# Side-chain replacements in a minibinder against a NifU family protein

The target is a NifU family protein from Desulfurococcaceae.

Target sequence: MDKNKKYFFVLKSIELYNRFRAPEAEARLVDVRDDGTVVVEFQGSFCHTCGIRDWVEDLAYVMKSLGGDAELKEYIEPEGEEDYKRVGVFRVSKVPDRFDEEWSTK

Starting binder sequence: PNVSRADIRAFLDFARAVHGKPDSLKKAAPFVRAKGFSLDQLRAIFESLEADPSVSKDDKKAVRFHYHFLAGWLRQQ

Co-folded model of the target and the binder:
Amino acid sequence: MDKNKKYFFVLKSIELYNRFRAPEAEARLVDVRDDGTVVVEFQGSFCHTCGIRDWVEDLAYVMKSLGGDAELKEYIEPEGEEDYKRVGVFRVSKVPDRFDEEWSTK
Amino acid sequence: PNVSRADIRAFLDFARAVHGKPDSLKKAAPFVRAKGFSLDQLRAIFESLEADPSVSKDDKKAVRFHYHFLAGWLRQQ
């Protein structure tokens, strides 16, 4: 699998997520590992709503909508004064050879 | 806003059918366009389904996911 393709797919998935979810929830890429582990930080007012974990998990559904496959493996709530942040650890098991760029370019 | 029970059911059925599949978001805009839903109507549909205890947790996730993307899409038009 092309490591650059995986990296660009993850970034484009985050761009699409942010297009329709920011500023309520804004995602930032923290790490992309060779084994398909992807670490993403989420920040925003969504942390004061119901279903906070679901907002984080929605990035995996964005990836599926683009033709990939991903699963939220770990949901982390920082302690202390960073209550406006959450971290999602995702397993990205499939990256499409092509994905629907109509959503990623608008 | 005037939304019927049929409108609410139609949105639920759509979200259930496409969720987790490729192109789900691409299919969502034509669905909304065919129904003629305004942003206010979509919000009313979403709130009704969120409040409905007979709607499963998984179906509520599908509805919420598609509602938020469609609401964002409508604001950008």
């Amino acid at each position: 699998m092309d490591k650059n393709k995986k990296y660009f797919f993850v970034l484009k998935s985050i761009e699409l997520y942010n297009r329709f979810r920011a500023p309520e929830a804004e995602a930032r890429l923290v790490d992309v590992r060779d084994d398909g582990t992807v670490v993403v930080e989420f920040q925003g007012s969504f942390c004061h709503t119901c279903g906070i974990r679901d907002w984080v998990e929605d990035l995996a559904y964005v990836m599926k909508s683009l033709g990939g496959d991903a699963e939220l493996k770990e949901y982390i709530e920082p302690e202390g004064e960073e209550d406006y942040k959450r971290v999602g650890v995702f397993r990205v098991s499939k990256v499409p050879d092509r994905f629907d760029e109509e959503w990623s370019t608008k | 806003p005037n939304v019927s029970r049929a409108d609410i059911r139609a949105f639920l059925d759509f979200a259930r059918a496409v969720h987790g599949k490729p192109d789900s978001l691409k299919k969502a805009a034509p669905f909304v366009r065919a129904k003629g839903f305004s942003l206010d109507q979509l919000r009313a549909i979403f709130e009704s389904l969120e409040a409905d205890p007979s709607v499963s947790k998984d179906d509520k996730k599908a509805v919420r996911f598609h509602y938020h993307f469609l609401a964002g899409w409508l604001r950008q038009q």

Every structure and effect described here comes from computation, not from measurement.

## The binder's loop, helix 2 and helix 4

What does K21R+F69L do to the starting design, the first baseline, in which loop residue K21 grazes target K64 and S65, and F69 on helix 4 rests against target F20, R21 and V62?

The pair is predicted to impair binding severely, and the variant cannot be placed reliably on the target. Leucine may fill the space beside target F20 less well than an aromatic ring, but the two replacements are not tested separately.

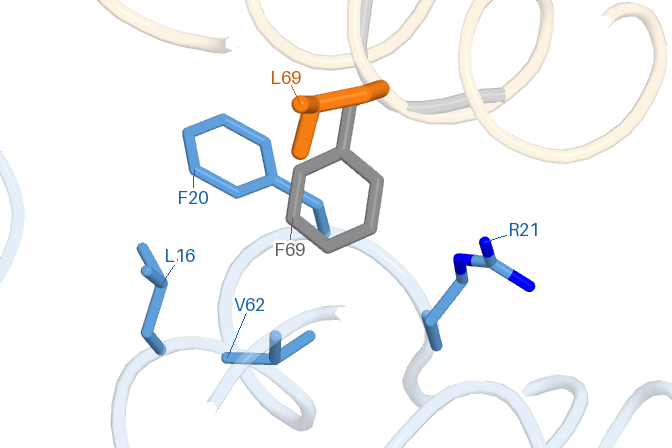
F69L overlaid on the baseline pose near target F20, R21 and V62, with the old side chain gray, the new one orange and target residues blue. Dashes in these pictures mark polar contacts in a single prediction; the text follows the consensus of the predictions, so the two can differ.

Binder L25, on helix 2, lies against target S65 and W103, and its backbone hydrogen-bonds to S65. How does L25E fare?

Predicted binding is greatly impaired, and no dependable pose emerges. In this baseline, glutamate may give up leucine's nonpolar packing without gaining enough in return.

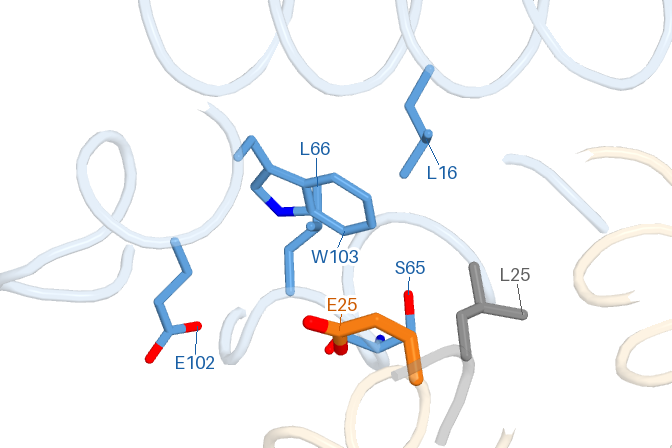
L25E beside target L16, S65, L66, E102 and W103.

What about H19V+P22W in the binder's loop, where H19 touches target Y61 and P22 touches target G67?

This variant is predicted to impair binding sharply, leaving its position on the target uncertain. Valine may be too short to reach target Y61, while exchanging proline for bulky tryptophan could reshape the loop. Either could be responsible.

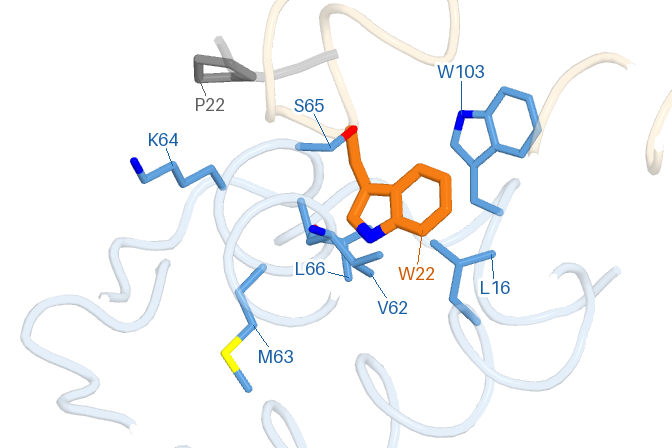
P22W overlaid on the baseline pose, with target K64, S65, L66 and W103.

Binder R64, on helix 4, leans on target D54, and binder K21 lies just within reach of target K64 and S65. What follows from K21R+R64M?

A large impairment of binding is predicted, with no well-defined complex. Removing a positive charge beside an acidic part of the target is a plausible cause. However, both variants containing K21R fare poorly, so that replacement may contribute too.

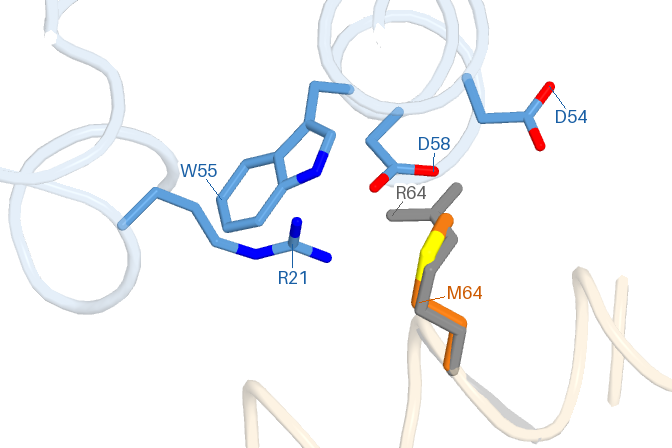
R64M overlaid on the baseline pose, near target R21, D54, W55 and D58.

## Along helix 4

What happens with H68R, at a helix 4 position where histidine sits against target R21 and W55?

It is predicted to improve binding greatly, and this variant becomes the baseline. Arginine keeps both contacts and adds a salt bridge to target D58. That charge pair probably outweighs the cost of lying near the positive target R21. Elsewhere, binder P22 loses contact with target G67, and binder R64 no longer packs against target D54.

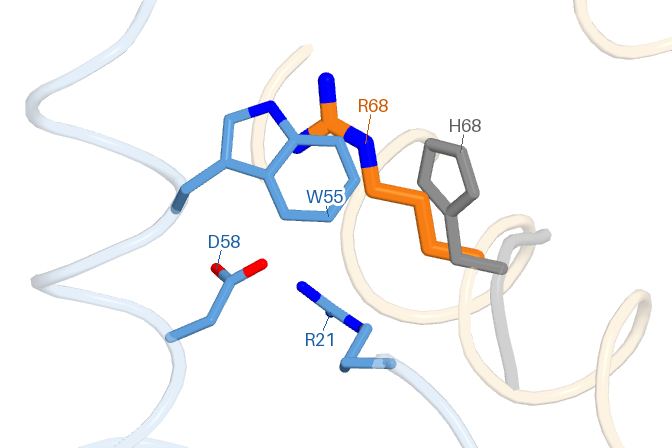
H68R among target R21, W55 and D58.

Binder D23 shares a backbone-to-backbone hydrogen bond with target S65, while K61 on helix 4 touches target D54 and forms a salt bridge with E57. What does D23Q+K61I do?

Together they are predicted to impair binding heavily, and no trustworthy pose is found. Isoleucine cannot keep the salt bridge, which offers one explanation, although glutamine may also disturb the loop.

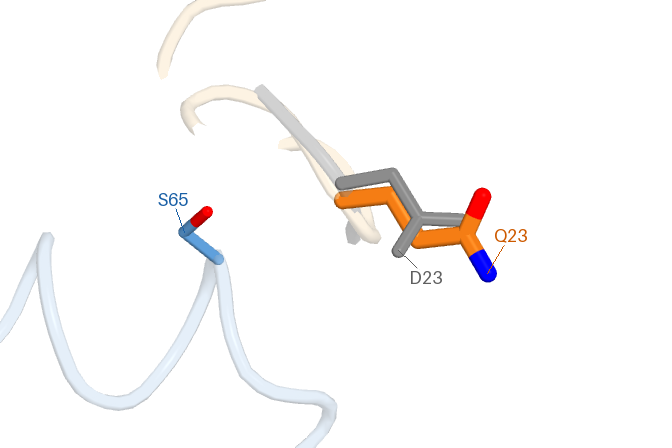
D23Q overlaid on the baseline pose, next to target S65.

Binder L70 only brushes target W103. How does the design respond to L70F?

Modelled binding is strongly impaired. The phenylalanine makes no consistent contact with the target, and losing so slight a touch hardly explains the result. The larger ring may upset the binder's own packing.

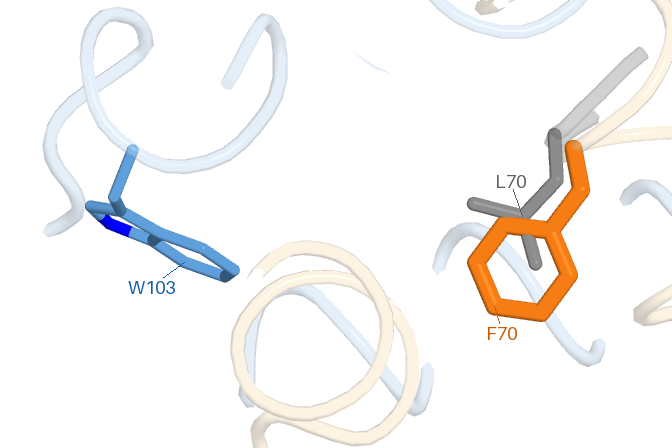
L70F shown with target W103.

Near the end of helix 4, W73 contacts target F20 and W103, while Q76 touches F20 and hydrogen-bonds to the backbone of target R19. What comes of W73I+Q76Y?

The variant is predicted to impair binding by a wide margin. I73 retains only the F20 contact, and Y76 merely skims target A22 and P23, without the hydrogen bond. Binder F69 also loses target Y17, R21 and V62. Binder L25 gains a contact with target V62, but binder K61 comes near the like-charged target R53. The replacements seem to loosen this end of the helix, though their shares cannot be separated.

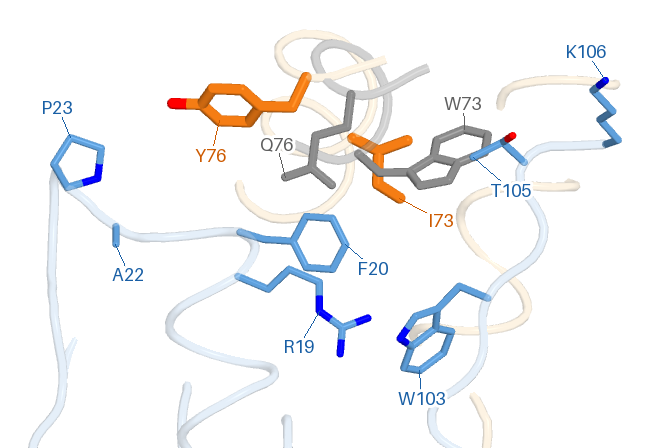
W73I+Q76Y with target R19, F20, A22, P23 and W103.

## Where the loop meets helix 2

With R68 in the baseline, what does L25E+R43T do? Binder L25 still meets target S65 and W103, and R43, on helix 3, has no lasting target contact.

The combination is predicted to improve binding, and both replacements are carried forward. E25 forms a salt bridge with target R21 while keeping the backbone hydrogen bond to S65 and the contact with W103. Binder R68 leaves target R21 and gains contact with D54, and binder F69 loses target Y17.

L25E alone was strongly disfavored in the starting design, so context matters. One reading is that E25 and R68 cooperate, with glutamate engaging target R21 while arginine settles among the acidic residues. An indirect contribution from R43T cannot be excluded.

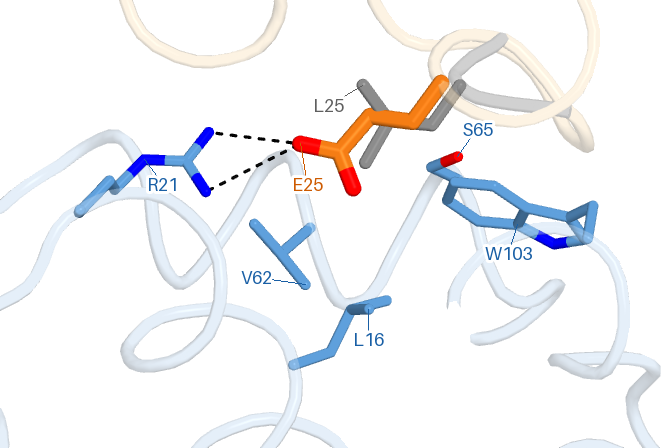
L25E surrounded by target L16, R21, V62, S65 and W103.

What about D23N+E25L, given that binder D23 bonds to the backbone of target S65, and binder E25 engages target R21, S65 and W103?

Predicted binding is severely impaired, and the binder has no reliable placement. Leucine cannot pair with target R21, which is a likely cause. Yet leucine served in earlier baselines, so the accompanying N23 or T43 may affect how much its return costs.

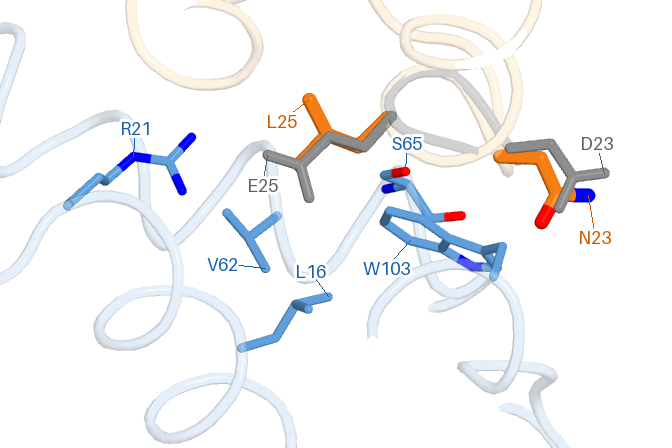
D23N+E25L overlaid on the baseline pose, near target R21, S65 and W103.

Binder D23 meets target S65 through its backbone. What is the effect of D23Y?

The replacement is predicted to impair binding greatly. Tyrosine keeps the backbone bond and reaches target W103, but the binder shifts. Its E25 gains hydrogen bonds to target S104 and its A28 touches W103, while its S24 loses both bonds to target S65 and E25 loses the salt bridge to R21. The added contacts apparently do not repay those given up.

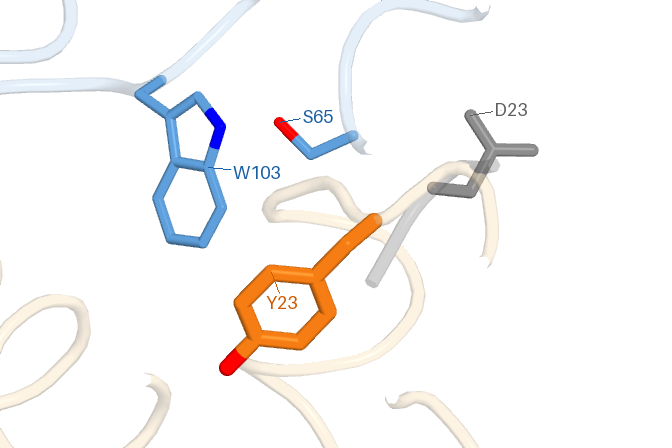
D23Y alongside target S65 and W103.

And what of D23N alone, at that same backbone contact with target S65?

Binding is predicted to stay about the same, so the baseline keeps D23. The backbone bond persists, and binder K61 moves near target R53. Asparagine is close to aspartate in size, suggesting that shape matters more than charge here. The result also points toward E25L as the main liability in D23N+E25L.

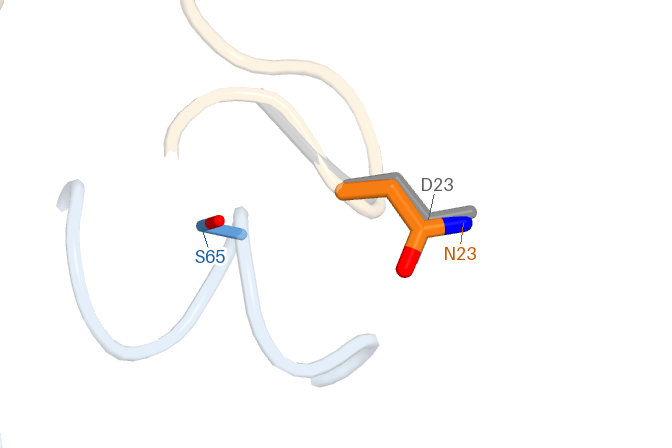
D23N next to target S65.

On helix 2, binder K26 forms a salt bridge with target D100 and rests on W103. How does K26R compare?

Predicted binding is essentially unchanged, and the replacement is not kept. Arginine holds the W103 contact without the salt bridge, and binder K61 again approaches target R53. The pairing with D100 therefore appears dispensable.

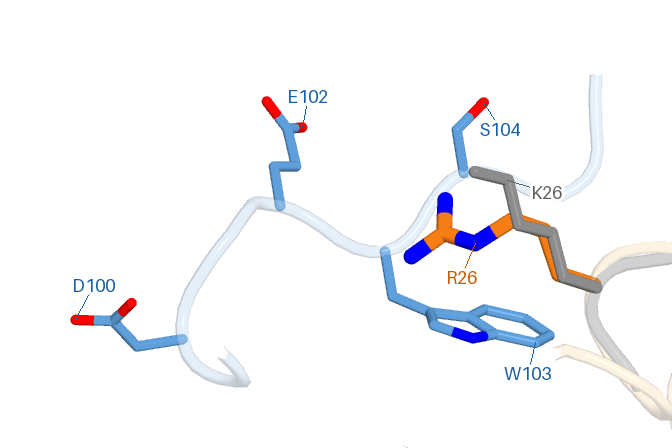
K26R with target D100, E102, W103 and S104.

## Around target Y61 and S65

Binder H19 lies against target Y61, and binder S24 hydrogen-bonds to target S65 through both backbone and side chain. What does H19Y+S24L bring?

A large impairment of binding is predicted, and the variant finds no convincing pose. Leucine lacks serine's hydroxyl and needs more room, which could disrupt the fit at target S65. The role of H19Y is not isolated.

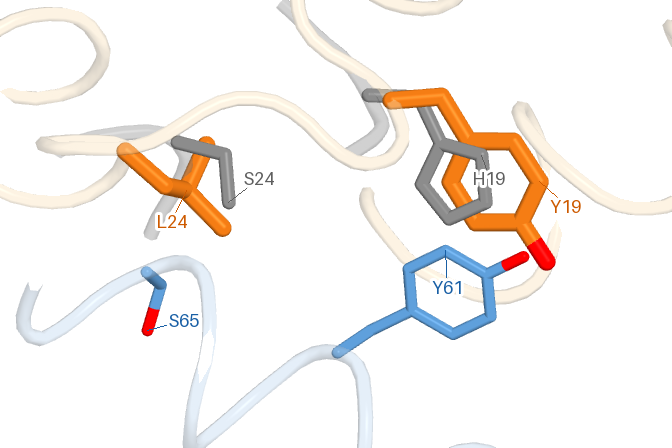
H19Y+S24L shown with target Y61 and S65.

How does H19F+D23N fare, changing the binder residues that meet target Y61 and the backbone of target S65?

It leaves predicted binding about where it was, and the baseline stands. F19 still touches Y61, and N23 keeps the backbone bond. Binder K61 gains contact with target Y61, while binder K26 loses its salt bridge to D100. Since D23N is neutral alone, phenylalanine seems an adequate substitute for the histidine ring.

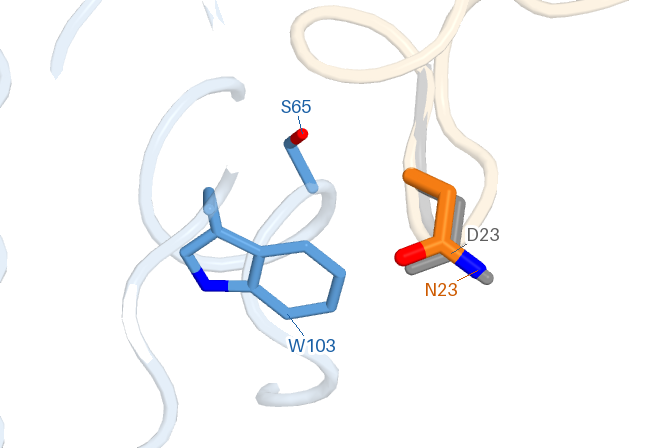
D23N near target S65 and W103.

What does S24Q do, at the binder serine that makes both backbone and side-chain hydrogen bonds to target S65?

It is predicted to impair binding sharply. Glutamine still touches S65, but hydrogen-bonds to the backbone of target Y61 instead, and binder K61 draws near target R53. Polarity alone seems insufficient here: the longer side chain probably cannot reproduce serine's close geometry.

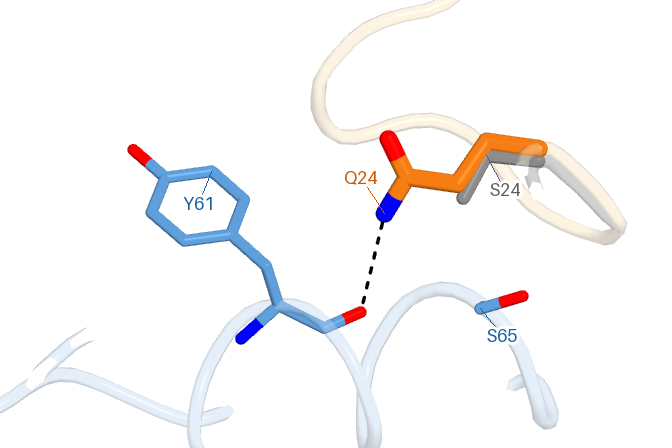
S24Q beside target Y61 and S65.

## The interface as a whole

The best design carries L25E+R43T+H68R, which together are predicted to improve binding greatly over the start.

Final binder sequence: PNVSRADIRAFLDFARAVHGKPDSEKKAAPFVRAKGFSLDQLTAIFESLEADPSVSKDDKKAVRFHYRFLAGWLRQQ

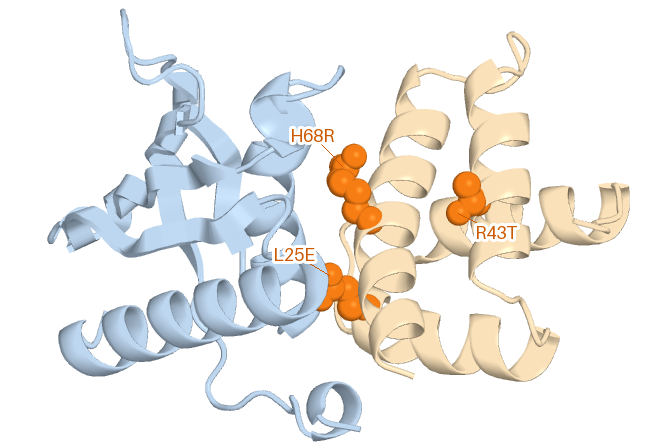
The final complex, with the target pale blue, the binder pale orange and side chains that differ from the start as orange spheres.

The predictions favor positive side chains on helix 4 facing the target's acidic residues. R68, paired with target D58, has the clearest support. In the final model, binder R64 also pairs with target D54, and binder R75 with target E24. Aromatic residues supply the packing: binder F65 meets target D58, Y61 and V62, and binder F69 and W73 meet target F20, with Q76 bonding to the backbone of target R19. This packing is probed only by paired replacements, and F65 not at all.

Around helix 2, the predictions favor a compact aspartate or asparagine at binder position 23, serine at 24 for target S65, and glutamate at 25 for target R21, provided R68 and T43 accompany it. Position 19 accepts histidine or phenylalanine, and position 26 lysine or arginine. The predictions disfavor larger side chains at 23, 24 and 70, as well as the combinations that shrink the aromatic residues at 69 or 73 or remove the positive charge at 61 or 64.